# Designing a minibinder against glutamyl-tRNA amidotransferase

The target is glutamyl-tRNA amidotransferase.

Target sequence: MTTKSDLEKDIIESMKAKDQLRLNALRFLKNAIQLVEKNDLSELDEDGVQKVVAKQVKDRKESIRMFTEGDRPDLVKKETAELSIIEKYLPPQMTHEDLKAIVEESIATLNASSAQDKGKVIGHVMKQVQGAADGAMVSQIVNQILIN

Starting binder: MDEVDEFLAQMLDEMVERALAVAPDFPEEQVRRLAREVMRSSPPDSTVLERAIKLARALKRIREQQ

A model of the two together, with the target as the first chain:
Amino acid sequence: MTTKSDLEKDIIESMKAKDQLRLNALRFLKNAIQLVEKNDLSELDEDGVQKVVAKQVKDRKESIRMFTEGDRPDLVKKETAELSIIEKYLPPQMTHEDLKAIVEESIATLNASSAQDKGKVIGHVMKQVQGAADGAMVSQIVNQILIN
Amino acid sequence: MDEVDEFLAQMLDEMVERALAVAPDFPEEQVRRLAREVMRSSPPDSTVLERAIKLARALKRIREQQ
């Protein structure tokens, strides 16, 4: 089953259940995917759809932090509920050990040895993990290996 | 067609809501004018948050110029 097919099924189920919060969150995610597809004049494959989902999840987490700092717990509650709905569609997340192995392999492939190589190592790793790992965690592991 | 237009209108409303939540002292009409400019100048794959950050930066520049 693909992420798109699960999303379409869950939208229909939300309409039948009259679950307006869930329906709104899922429609927004579907429309974000469709906007990218219309601009690219092509259908996203599963990896492309999962990148959109990951970006949406990241942005909602940042919104929660922003509303928390702005003392808006009403908006934090709303964003948290919507986040929990769309997180279902994230790809499986890598463990720290899996990610560390990928970072070490990327360092070896790029012959990286110093802090000056940090950006290219992070970029190389992020291409390989494609939404299965948090960029902040990747950066942390790269720092621990290259800079520590 | 009307699905994409409705999505973009929803995105504009959410940008304004987010901007007013952290900068409530700006007139809503001014925020909406800037939000429309941000929508026009933003890449199509921009998220609501990315656009809201641009809007907040524009509001901050206006505040600093006064």

All structures and effects on binding described here are computational predictions, not measurements.

## The binder's helix 3, opposite target D59

The first candidate is L49Y. Binder L49, early in helix 3, lies against target D59, E62 and M66. Predicted binding holds, and the starting sequence remains the working design. The tyrosine keeps all three neighbours and adds a backbone hydrogen bond with D59, so there seems to be room for a ring but little reward for it.

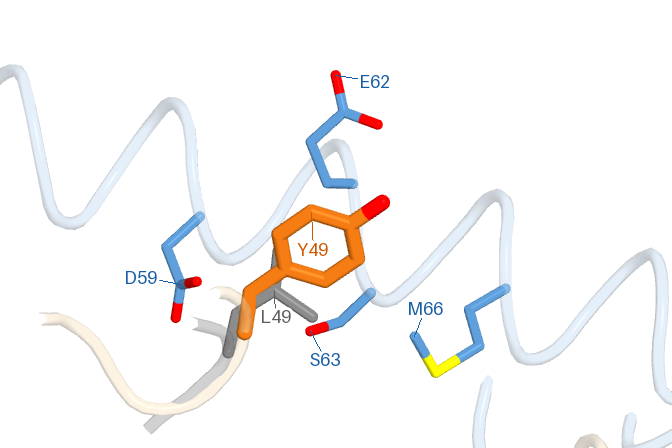
L49Y, with the old side chain in gray, the new one in orange and target D59, E62, S63 and M66 in blue. Dashes in these pictures mark polar contacts in a single prediction; a bond that most other predictions lack is treated as absent in the text.

M11Q+R18D+L49Q combines a polar residue at 49 with two changes in helix 1. Binder M11 has no lasting target contact, while R18 rests on target M66 and F67 and forms a salt bridge with E79, close to the like-charged R60. The variant is expected to lose affinity. It cannot be placed reliably on the target; an acid replacing the partner of E79 is a plausible cause, though not isolated here.

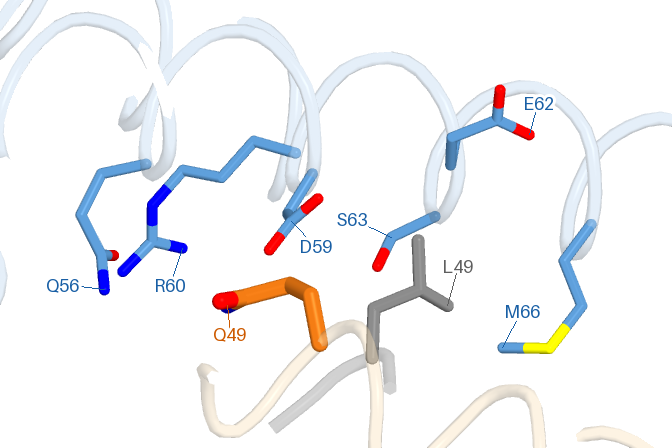
L49Q beside target Q56, D59, R60, E62, S63 and M66.

E17S+A21Q+L49F puts phenylalanine at 49 and alters binder E17, which grazes target L75 and K78, and binder A21, which sits against target F67. Its modelled binding is judged worse than the working design's, and no dependable pose emerges. Since tyrosine is tolerated at 49, suspicion falls more on the two helix 1 changes, perhaps through crowding at 21.

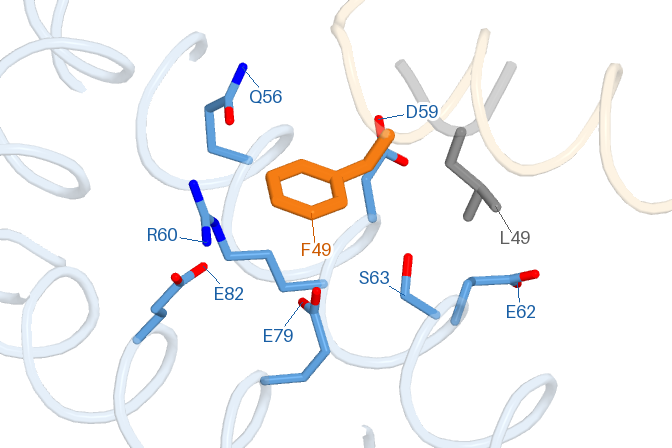
L49F among target Q56, D59, R60, E62, S63, E79 and E82.

## Helix 1 and the approach to helix 3

T47S removes a methyl group from a binder loop residue that touches target K55 and D59 and hydrogen-bonds to the latter. This is predicted to be an affinity-reducing change, and the binding geometry becomes uncertain. Serine retains the hydroxyl, so in this sequence the methyl may help with packing or with shaping the loop.

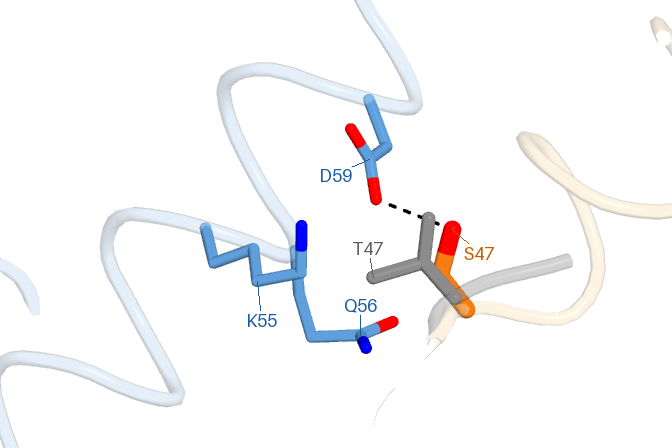
T47S next to target K55, Q56 and D59.

Next comes M11Q alone, at a helix 1 position with no steady partner on the target. Computed binding worsens, and the complex has no well-defined arrangement. The contacts do not explain the loss.

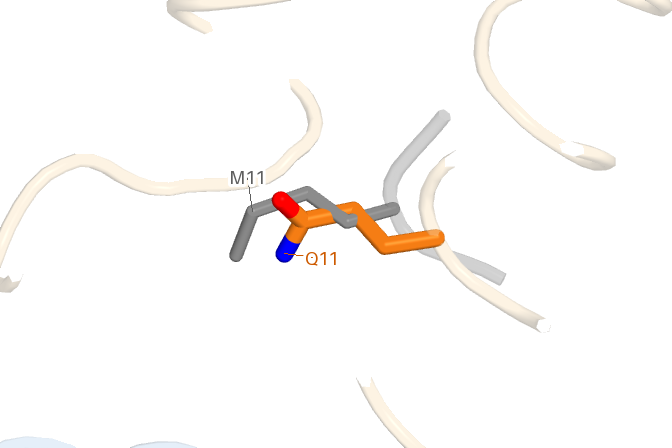
M11Q, with no target residue near enough to be drawn.

M1E+R18W+P44L changes the binder's first residue, which has no regular target contact, the arginine paired with target E79, and a loop proline resting on target N39. The variant is expected to lose affinity, and its placement is unresolved. Removing the salt bridge or loosening the loop could each be responsible.

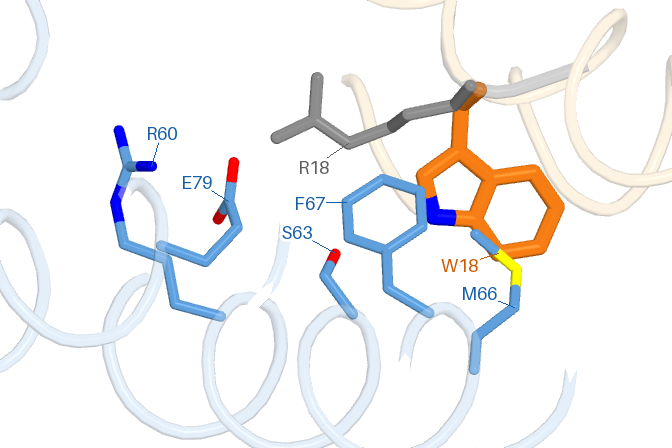
R18W, laid onto the working design's pose, with target R60, S63, M66, F67 and E79.

E6R+M11Q+L49Q alters two helix 1 residues that lack stable target contacts, along with the leucine facing target D59, E62 and M66. Its predicted binding is judged far better, and it becomes the working design.

Binder Q49 now lies against target D59 and R60, Q11 just brushes target L35, and R6 still has no steady partner. Elsewhere, binder E3 gains contact with target N31, binder V4 with target L35, and binder A21 makes a backbone hydrogen bond with target R72, while binder Q10 leaves target F28. This suggests that helix 1 settles differently along its length. Glutamine plausibly suits the charged D59 and R60 patch, but no single change can take the credit: M11Q alone is unfavourable, as are both glutamines when accompanied by R18D.

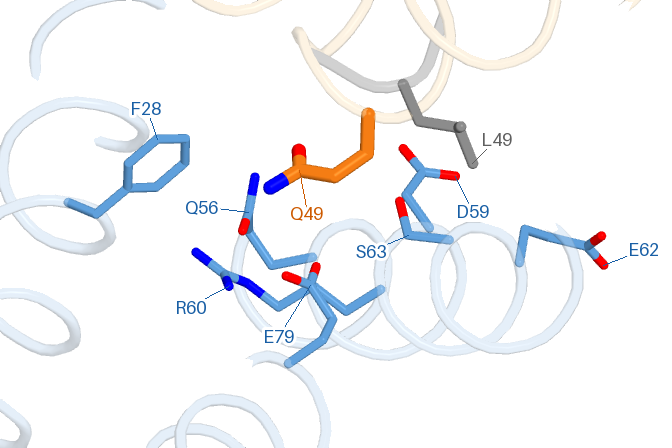
L49Q with target F28, Q56, D59, R60, E62, S63 and E79.

## The target helix from N31 to N39

D45T replaces a binder loop aspartate that, in the working design, only skims target N39 and K55. It is modelled as an affinity-enhancing change and is carried forward. T45 nestles against target V36 and N39, probably because its methyl group suits the valine better than a carboxylate does. The gain comes even though binder F7 loses contact with target L35 and binder P44 loses a backbone hydrogen bond with target N39.

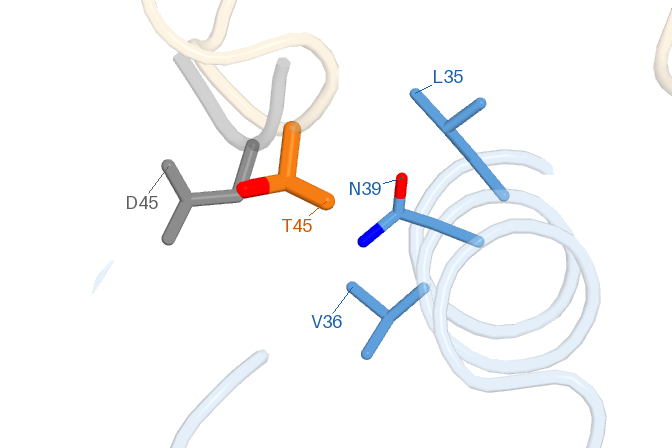
D45T beside target L35, V36 and N39.

With V4L, the change falls on a helix 1 valine that contacts target Q34, L35 and K38. Predicted binding holds, and the working design keeps valine. Leucine also reaches target N31, but binder F7 loses its contact with target A32, so the two effects may cancel.

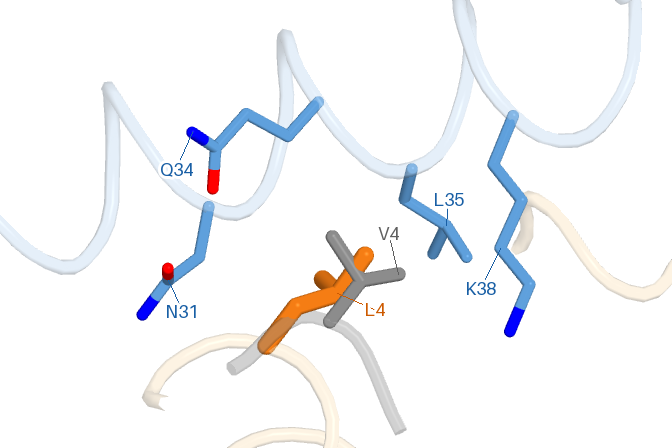
V4L against target N31, Q34, L35 and K38.

## The target patch around M66, F67 and E79

R18D now comes on its own. In the working design, binder R18 hydrogen-bonds to target S63, lies on F67 and pairs with E79, with target R60 still nearby. The variant is expected to lose a great deal of affinity, and no reliable complex is found. Any relief of repulsion from R60 is apparently outweighed: aspartate is probably too short to replace arginine's contacts, and it carries the same charge as E79.

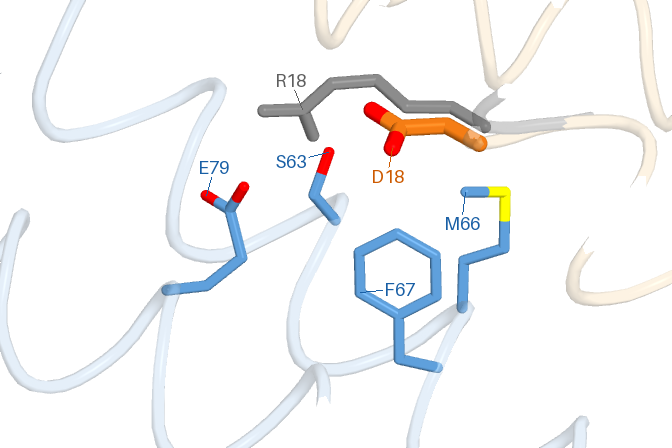
R18D facing target S63, M66, F67 and E79.

V22A trims a binder side chain one turn further along helix 1, where it fits against target M66, F67 and G70. Its computed binding is judged far worse, with no trustworthy pose. The change removes only two methyl groups, which suggests that filling this hydrophobic patch is an important part of anchoring the helix.

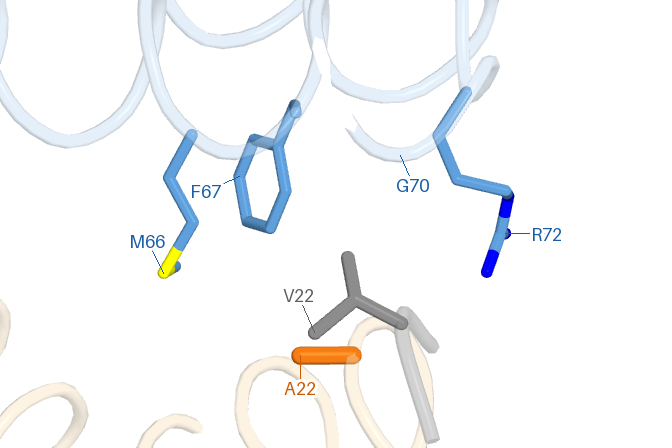
V22A near target M66, F67, G70 and R72.

## The target surfaces around L35 and D59

L8D+E14T+E50L spans two binder helices. In helix 1, L8 rests on target L35 and E14 grazes target F28; in helix 3, E50 forms a salt bridge with target K55 while lying near the like-charged D59. Together the changes are predicted to reduce affinity. Neither D8 nor T14 holds a target contact, and L50 scarcely reaches D59. Binder V4 also comes away from target Q34 and L35, and binder D5 loses its salt bridge with target K38. Weaker packing around L35 and the lost charge pairs are both likely contributors.

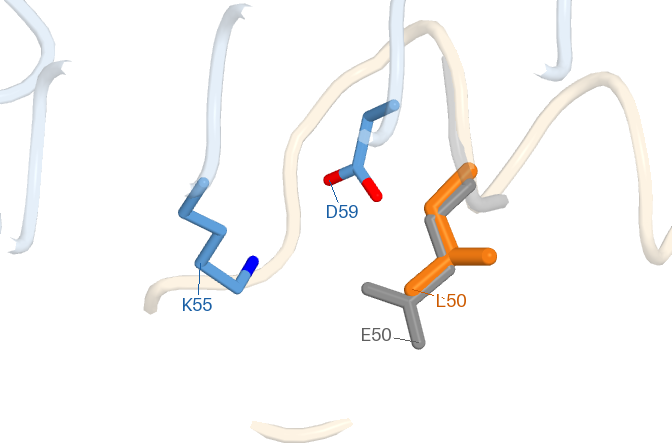
E50L alongside target K55 and D59.

T47S returns, now in a binder carrying E6R+M11Q+D45T+L49Q. As before, T47 touches target K55 and D59 and hydrogen-bonds to D59. Predicted binding improves, and serine joins the working design. S47 keeps the hydrogen bond while giving up the packing, and binder Q49 gains a hydrogen bond to target Q56. That may explain the reversal: the smaller residue could let glutamine make a bond that the original leucine side chain cannot.

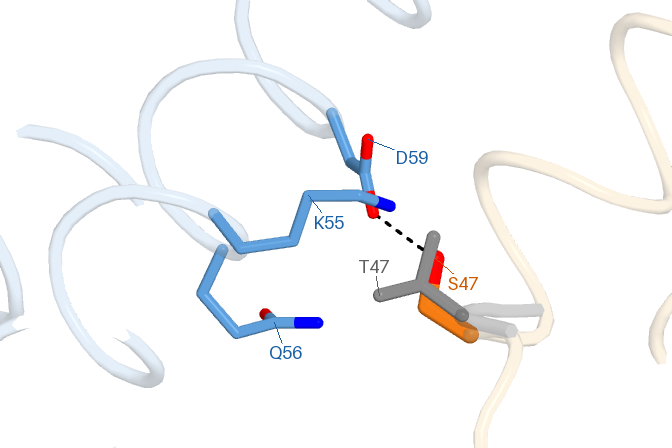
T47S with target K55, Q56 and D59.

E3D+V4M+F7I reworks the start of helix 1. Binder E3 contacts target N31, V4 meets target Q34, L35 and K38, and F7 covers target F28, N31 and A32. The variant is expected to lose affinity heavily. D3 only brushes K38, M4 retains L35 and K38, and I7 touches N31 and L35 but neither F28 nor A32. The salt bridge from binder D5 to K38 also goes, although binder S47 gains packing against target D59. Losing the aromatic contact with F28 is an attractive explanation, but the three changes cannot be separated.

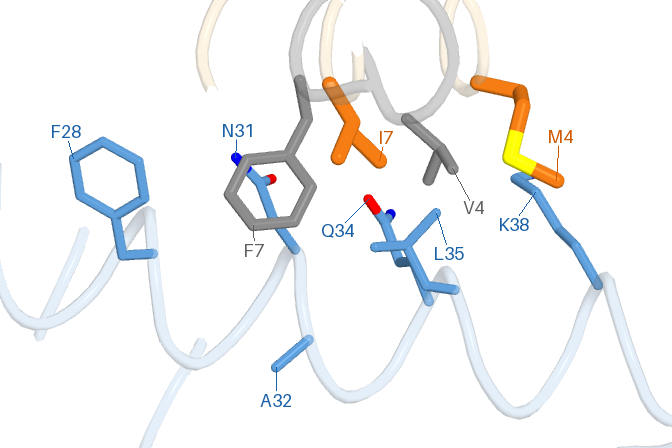
F7I and V4M opposite target F28, N31, A32, Q34, L35 and K38.

## The binder's loop at 45 to 47, with helices 1 and 3

S47W puts the largest side chain in place of the serine that hydrogen-bonds to target D59. It is modelled as a strongly affinity-reducing change, and the binder has no clear position on the target. Tryptophan lacks the hydroxyl shared by serine and threonine, and is probably too bulky for the loop to sit as before.

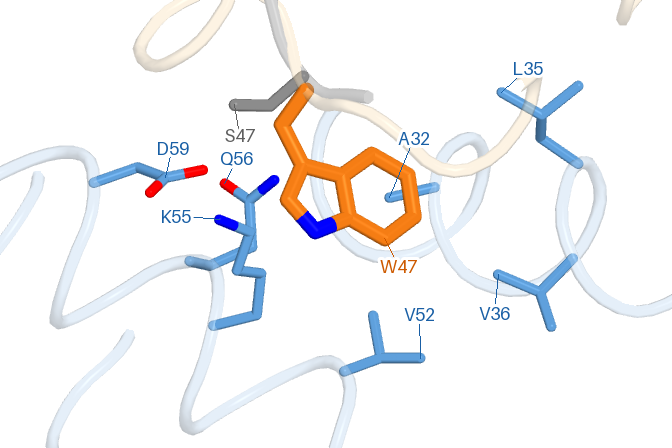
S47W amid target A32, L35, V36, V52, K55, Q56 and D59.

In E3N+T45M+Q49I, the binder residues concerned are E3, against target N31; T45, against target V36 and N39; and Q49, which now touches target F28, D59, R60 and S63 and hydrogen-bonds to Q56. Predicted binding worsens sharply, leaving no pose firm enough to read contacts from. Isoleucine cannot reproduce the glutamine's side-chain hydrogen bonding, and methionine may be too long at 45, but the share of each change is unknown.

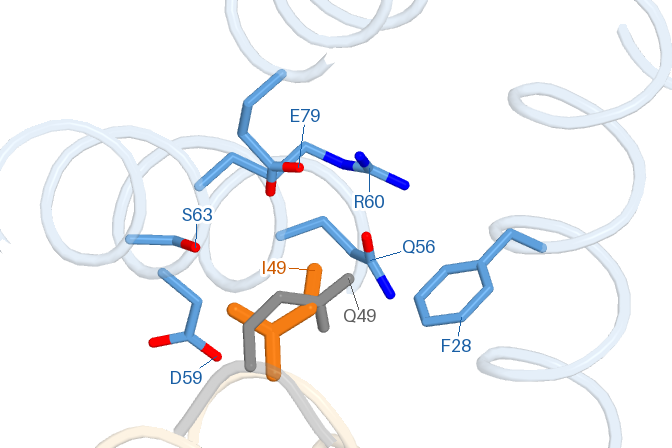
Q49I surrounded by target F28, Q56, D59, R60, S63 and E79.

R18K+A21M+S47P alters three of the binder's hydrogen-bonding positions: R18, which engages target S63, F67 and E79; A21, with its backbone bond to target R72; and S47, bonded to target D59. Its computed binding is judged far worse, and the arrangement of the complex is uncertain. Lysine keeps the charge but not arginine's geometry, methionine adds bulk at a close approach, and proline removes the hydroxyl while constraining the loop. Any of these could contribute.

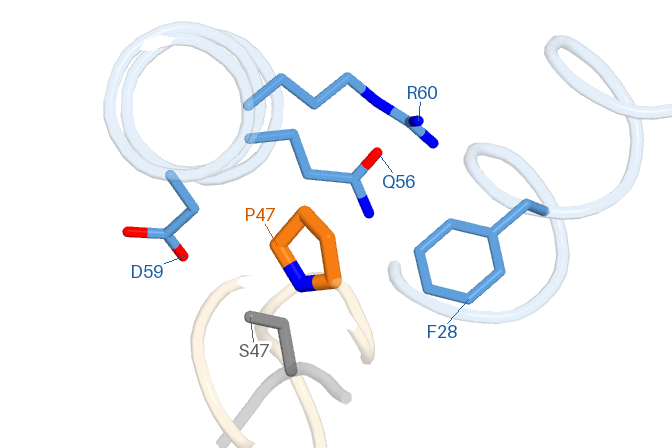
S47P near target F28, Q56, D59 and R60.

## The whole interface

The best design carries E6R+M11Q+D45T+T47S+L49Q. It is predicted to bind far better than the starting binder, and its interface is modelled with confidence.

Final binder: MDEVDRFLAQQLDEMVERALAVAPDFPEEQVRRLAREVMRSSPPTSSVQERAIKLARALKRIREQQ

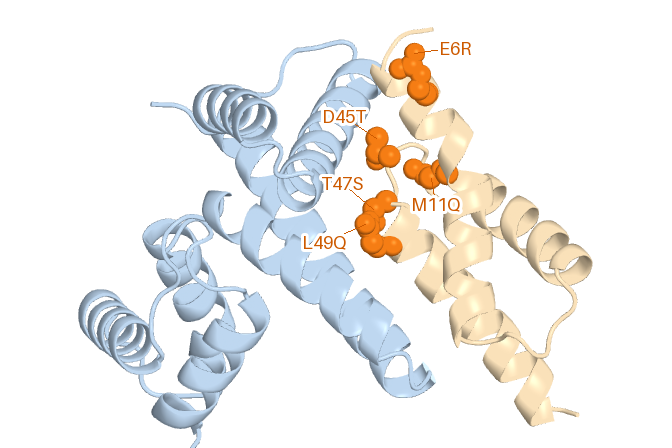
The final complex, with the target in pale blue, the binder in pale orange and the side chains that differ from the start as orange spheres.

The predictions favour a binder whose helix 1 grips two patches. At one end, an aromatic F7 lies on target F28, N31 and A32, aliphatic V4 and L8 cover target L35, and acidic D5 pairs with target K38; leucine serves about as well as valine at 4. At the other end, V22 fills the surface by target M66 and F67, R18 reaches target S63 and E79, and a small A21 sits by target R72. Positions 18 and 22 have the firmest support in this helix, since a single change at either is very costly.

In the binder's loop and the start of helix 3, the favoured side chains are modest and mostly polar: threonine at 45 against target V36 and N39, a small hydroxyl at 47 for target D59, and glutamine at 49 for target Q56. Serine is preferred at 47 in the later sequence containing Q49, and threonine in the starting one. Binder V48 on target F28, E50 paired with target K55, and I53 and A56 on target M66 complete the modelled interface, though none is tested alone.

The predictions argue against an acid at binder position 18, a smaller side chain at 22 and bulk at 47. Less directly, because the evidence comes from combined changes, they also discourage removing the ring at 7, placing a charge at 8 or enlarging 21.